Side-chain swaps in a nanobody against a hemerythrin domain protein

The target is a hemerythrin HHE cation binding domain-containing protein from Moraxellaceae.

Target sequence: MNLIEALNQSHKNIRSLGEKLANCADTEQQLALFAELWQQFFLHEHAEEQIAFQLMVKKDISNQQFTDKTLQYAVDEHHYFEQFVENIALMPPNRPECYKLMQELVLQLDSHMKHEEAYIFPRLTEQLNDEQNERLTAQYLHALKLK

Starting nanobody, numbered sequentially along the chain: EVQLVESGGGLVQPGGSLRLSCAASGRTSSLYFMAWFRQAPGQEREFVAGIRLSVGVTLYADSVRGRFTNSRDNSKNTLYLQMNSLRAEDTAVYYCAATTDDYPYLYRYPEGYDYWGQGTLVTVSS

All structures here are computed, and so is every verdict on whether a swap strengthens, weakens or maintains binding; nothing is measured.

Round 1. Tyr105Trp + Arg108Gly + Tyr109Arg is expected to be a much weaker binder than the starting design, which remains the baseline. In the nanobody's CDR3, Tyr105 rests against target Tyr73 and Glu77, Arg108 forms a salt bridge with target Asp76, and Tyr109 lies against Tyr73 while hydrogen-bonding to Asp76. The variant cannot be placed reliably on the target. Disturbing so much of one patch may be the cause, but no single swap can be blamed.

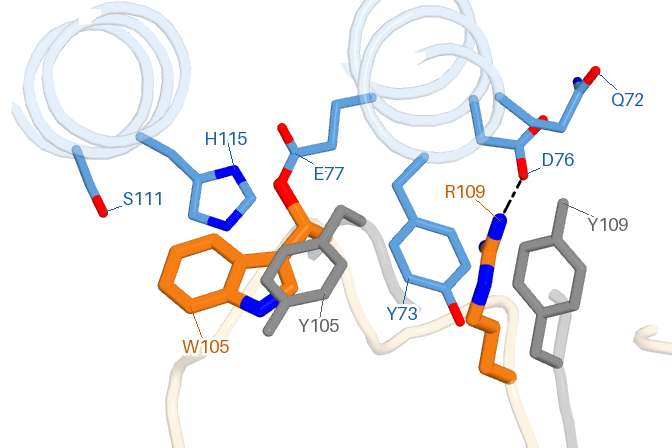
Tyr105Trp and Tyr109Arg near target Tyr73, Asp76 and Glu77, with old side chains gray, new ones orange and target residues blue. Here and below, any dashes link polar atoms that lie close in one sampled model; the discussion ignores those that don't recur across predictions.

Round 2. With Arg52Ile + Leu59Lys + Tyr105Arg, a far weaker binder is expected, and no dependable binding position emerges. In CDR2, Arg52 hydrogen-bonds to target Tyr80 and Gln108 and pairs with target Glu104, none of which an isoleucine side chain can do. Leu59 sits against target Tyr80 and Gln83, so it and Tyr105 both trade packing side chains for flexible, charged ones. Any of these changes could contribute.

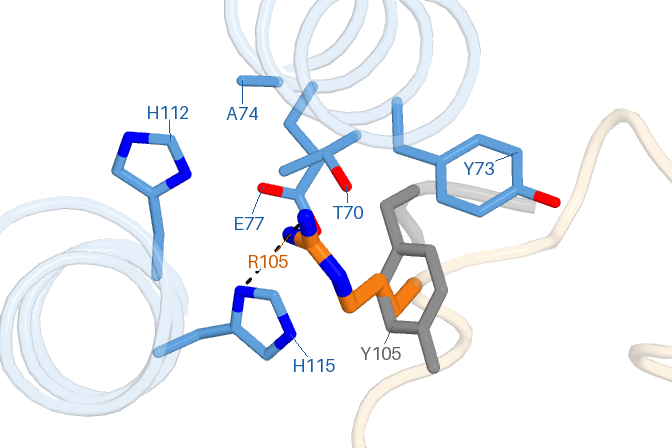
Tyr105Arg beside target Tyr73 and Glu77.

Round 3. Val55Phe + Val57Thr + Pro104Arg is also expected to bind much more weakly. In CDR2, Phe55 keeps valine's contact with target Leu101 and adds Glu104, while Thr57 holds target Phe84 and Asn87 but loses Leu101. In CDR3, Arg104 keeps proline's packing on target Glu77 and Tyr80, adds a salt bridge to Glu77, and hydrogen-bonds to target Ser111 and the Gln108 backbone. These gains do not explain the result; perhaps the loop needs proline's rigidity, or polar threonine suits Phe84 poorly.

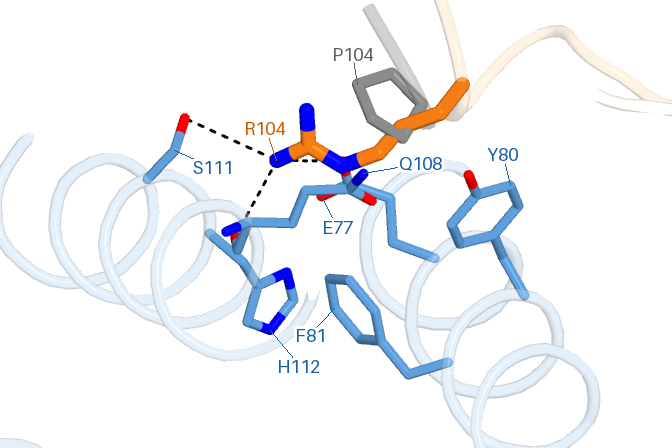
Pro104Arg among target Glu77, Tyr80, Gln108 and Ser111.

Round 4. The expectation for Val57Asn + Tyr107Ala + Tyr109Met is a much weaker binder, with no trustworthy model of the complex. Asparagine puts a polar amide where valine meets the hydrophobic target residues Phe84 and Leu101. In CDR3, alanine removes the ring that lies against target Asp76 and Tyr80, and methionine gives up tyrosine's hydrogen bond to Asp76. Both loops plausibly suffer.

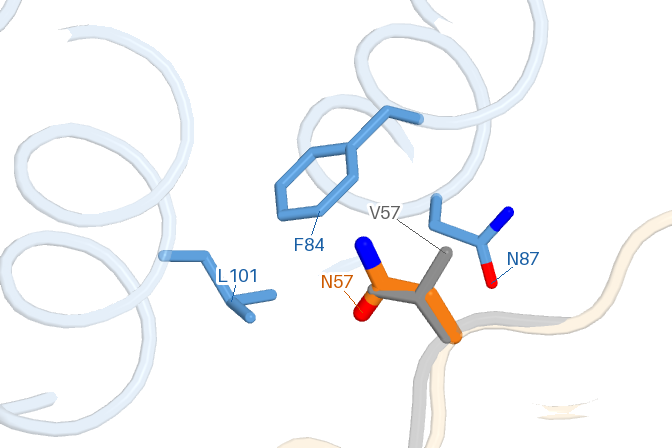
Val57Asn, overlaid on the earlier design's pose, near target Phe84, Asn87 and Leu101.

Round 5. Arg52Asn + Leu106Val + Tyr109Ile gives what is expected to be a far weaker binder, again without a settled position. Asparagine cannot reproduce arginine's salt bridge to target Glu104. Valine shortens a CDR3 side chain that touches target Tyr73, and isoleucine offers no polar group to target Asp76. Their separate effects are unknown.

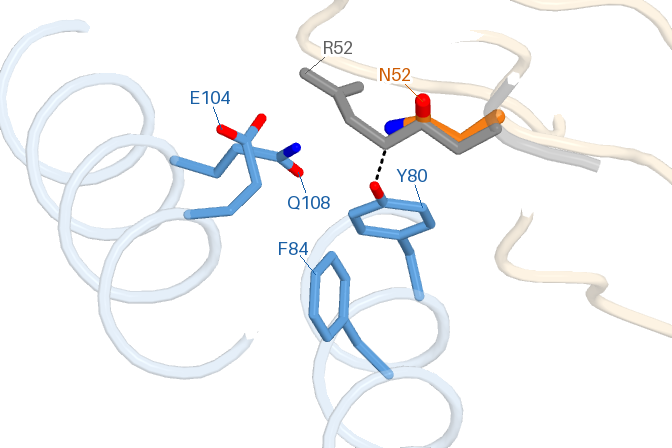
Arg52Asn near target Tyr80, Glu104 and Gln108.

Round 6. Tyr107Leu alone is expected to make a much weaker binder. The baseline tyrosine lies against target Asp76 and Tyr80, and with leucine the complex no longer models reliably. Because this swap stands alone, it suggests that hydrophobicity is not enough here: the flat ring, and perhaps its hydroxyl, seems to matter.

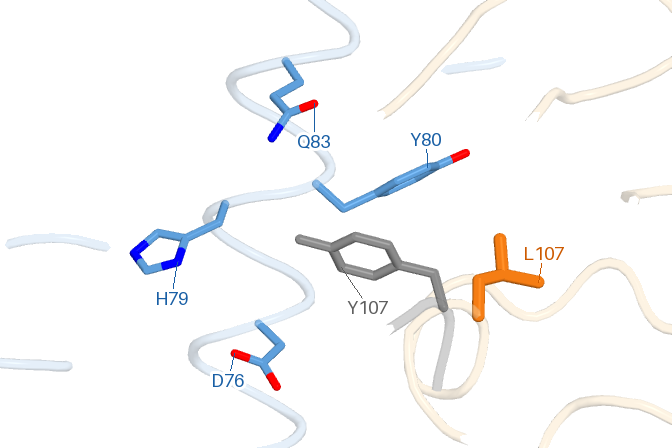
Tyr107Leu beside target Asp76, His79, Tyr80 and Gln83.

Round 7. Tyr103Ile + Leu106Ile + Gly112Asp, all in CDR3, is expected to be a considerably weaker binder, and its placement is uncertain. Only Leu106 makes a steady target contact, with Tyr73, so direct contacts explain little. Adding beta-branched residues and replacing a glycine both restrict the backbone, which may alter the loop's shape.

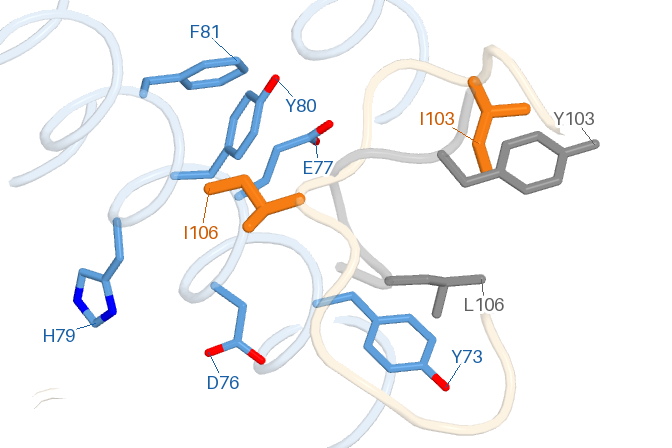
Leu106Ile and Tyr103Ile, overlaid on the earlier design's pose, with target Tyr73, Asp76 and Tyr80.

Round 8. A much weaker binder is expected from Arg52Pro + Gly56Asn + Tyr109Trp, which finds no convincing fit. Proline removes arginine's polar links to target Tyr80, Glu104 and Gln108. Gly56 only grazes target Asn87, but replacing it alongside a new proline could strain CDR2. Tryptophan, meanwhile, lacks the hydroxyl that tyrosine offers target Asp76.

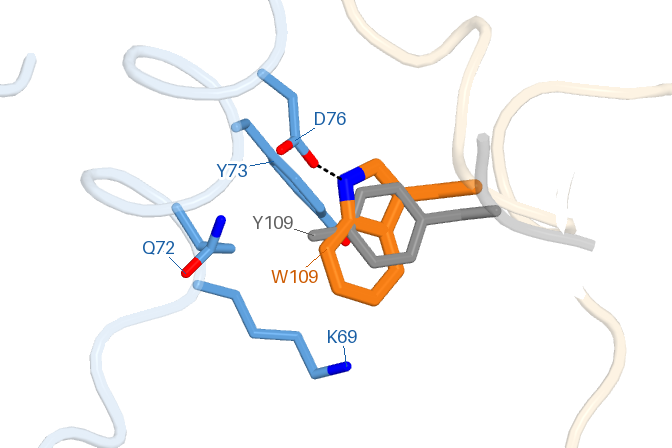
Tyr109Trp near target Gln72, Tyr73 and Asp76.

Round 9. Phe33Trp + Val57Ile + Thr99Gly is expected to be a stronger binder and becomes the baseline. In CDR1, Phe33 only brushes target Tyr80, whereas the larger Trp33 packs against it. Ile57 keeps target Phe84 and Asn87 but loses Leu101, and CDR3 position 99 has no steady contact before or after. Fuller coverage of Tyr80 is an appealing explanation, though the swaps are not tested separately.

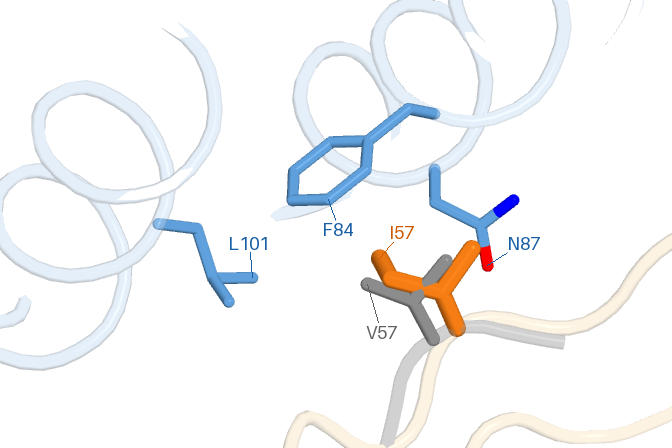
Val57Ile with target Phe84, Asn87 and Leu101.

Round 10. Against the new baseline, Arg52Lys + Tyr107Asn + Arg108Gln is expected to be a far weaker binder, with no reliable placement. Lysine keeps the positive charge but has fewer hydrogen-bond donors than arginine. Glutamine cannot form a salt bridge with target Asp76, and asparagine removes the ring next to target Tyr80. Given round 6, that ring is a reasonable suspect.

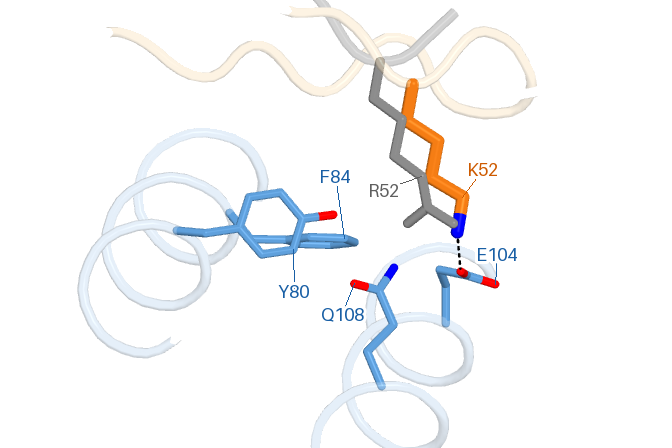
Arg52Lys near target Tyr80, Glu104 and Gln108.

Round 11. Arg52Lys + Val55Glu + Ile57Phe is likewise expected to bind far more weakly. Lys52 keeps the salt bridge to target Glu104 but loses the hydrogen bonds to Tyr80 and Gln108. Glu55 still touches target Leu101 but brings a negative charge close to Glu104. Phe57 extends its packing to target Ile88 and Leu101, while the nanobody's Tyr107 slips off Asp76. Charge repulsion and lost hydrogen bonds may outweigh the added packing.

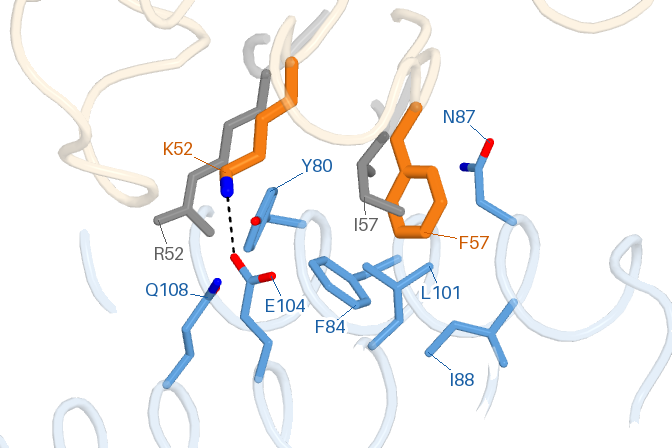
Ile57Phe and Arg52Lys with target Tyr80, Phe84, Ile88, Leu101 and Glu104.

Round 12. Tyr103Arg is expected to be about as strong a binder as the baseline, and is not kept. Neither side chain steadily contacts the target, which probably explains the tolerance. The nanobody's Leu106 loses target Tyr73 and its Tyr107 loses Asp76, so those particular contacts look dispensable.

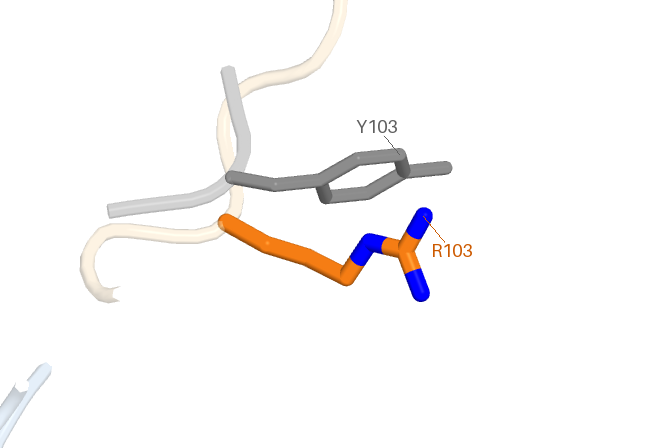
Tyr103Arg, with no target residue close enough to be drawn.

Round 13. For Arg52Gly + Pro104Gly + Glu111Val, the expectation is a much weaker binder with no well-defined complex. The glycines remove a hydrogen bond and a packing contact to target Tyr80, and may loosen both CDR2 and CDR3. Glu111, in CDR3, only skims target Tyr73 in this baseline, so valine has little direct contact to lose.

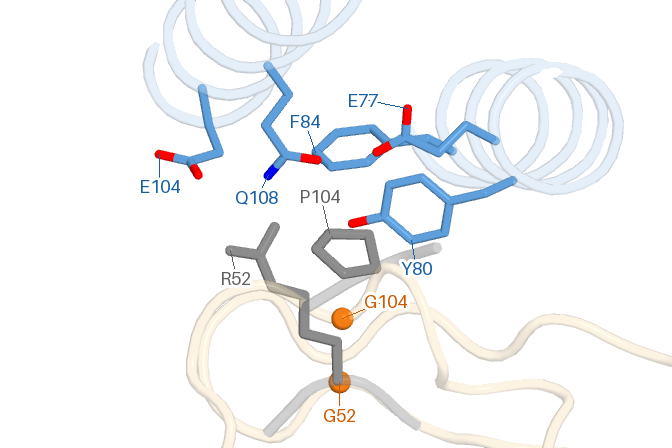
Arg52Gly and Pro104Gly, overlaid on the earlier design's pose, near target Glu77, Tyr80 and Glu104.

Round 14. Arg52Asp alone is expected to give a stronger binder, and is carried forward. Aspartate keeps the hydrogen bond to target Tyr80 while giving up the links to Glu104 and Gln108. The nanobody's Val55 gains target Phe84, and Tyr107 and Arg108 stop packing against Asp76. The salt bridge to Glu104 is evidently unnecessary in the model; a short polar side chain may let CDR2 settle better while still holding Tyr80.

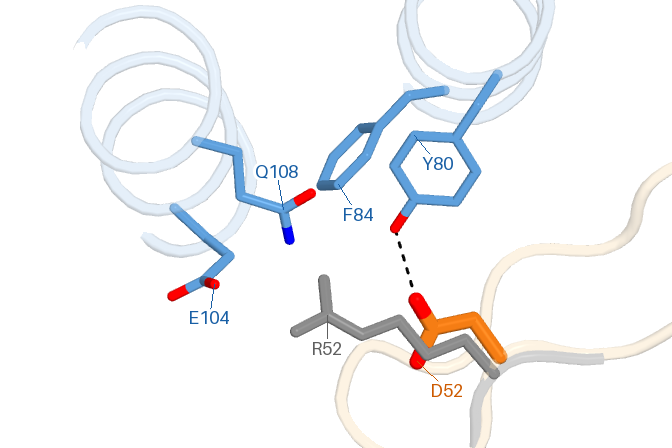
Arg52Asp with target Tyr80, Phe84, Glu104 and Gln108.

Round 15. Tyr105His + Tyr107Ser + Arg108Glu is expected to be a weaker binder, so the baseline stands. His105 keeps target Tyr73 but loses Glu77, and Ser107 hardly reaches Tyr80. Glu108 hydrogen-bonds to target His79 and Gln83, but gives up arginine's salt bridge to Asp76 and its packing against His79. Smaller side chains and a negative charge seem a poor match for this aromatic, acidic patch.

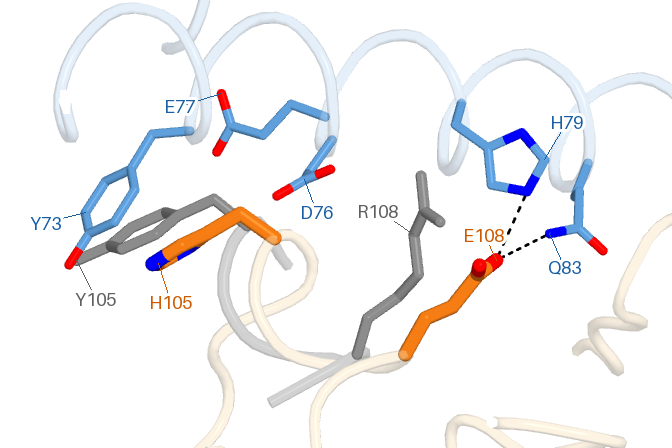
Tyr105His and Arg108Glu near target Tyr73, Asp76, Glu77, His79 and Gln83.

Round 16. A stronger binder is expected from Asp52Asn + Tyr103Arg + Tyr109Arg, which becomes the baseline. Asn52 keeps the hydrogen bond to target Tyr80 without a negative charge, and Arg103 makes no steady contact. Arg109 still lies against target Tyr73 and replaces tyrosine's hydrogen bond to Asp76 with a salt bridge. The nanobody's Arg108 trades its own salt bridge to Asp76 for packing, and Pro104 regains target Glu77. A more positive binder may suit this acidic surface, though no swap is isolated. Arg109 and Asn52 also appear in the setbacks of rounds 1 and 5, so context matters.

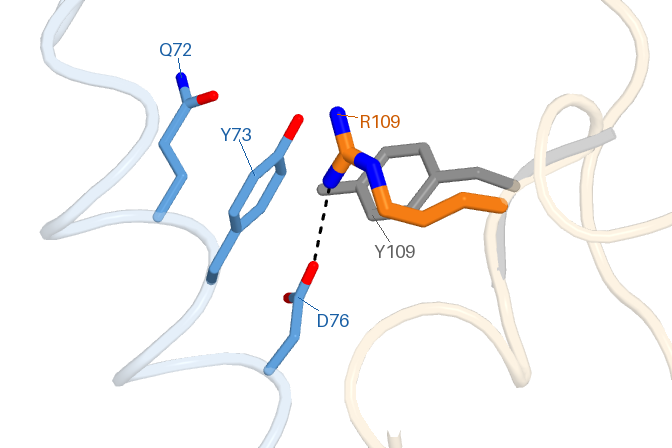
Tyr109Arg beside target Gln72, Tyr73 and Asp76.

The best design is the one from round 16, expected to be a much stronger binder than the start, with a confidently modelled interface. It carries Phe33Trp + Arg52Asn + Val57Ile + Thr99Gly + Tyr103Arg + Tyr109Arg.

Final sequence: EVQLVESGGGLVQPGGSLRLSCAASGRTSSLYWMAWFRQAPGQEREFVAGINLSVGITLYADSVRGRFTNSRDNSKNTLYLQMNSLRAEDTAVYYCAAGTDDRPYLYRRPEGYDYWGQGTLVTVSS

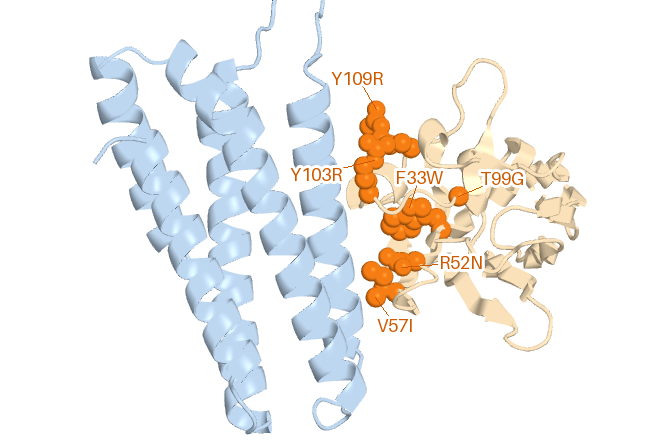
The final complex, with the target pale blue, the nanobody pale orange and side chains that differ from the start as orange spheres.

The predictions favor a binder that surrounds Tyr80 on the target's helical face: Trp33, Ile57, Leu59, Pro104 and Tyr107 pack against it, and a short polar residue at 52 hydrogen-bonds to it. Single swaps give the firmest support for tyrosine at 107 and for aspartate over arginine at 52. Around target Phe84 and Leu101, they favor modest hydrophobic side chains at 55 and 57. Around target Tyr73, Asp76 and Glu77, they favor tyrosine at 105 and arginines at 108 and 109. The nanobody's Thr58 and Tyr60 backbones also hydrogen-bond to target Asn87 and Gln83, and its framework Arg65 pairs with Glu86.

The predictions argue against removing the ring at 107 and, less directly because the swaps come in groups, against replacing Pro104 or putting acidic residues at 55 or 108. Extra contacts alone do not make a better predicted binder here.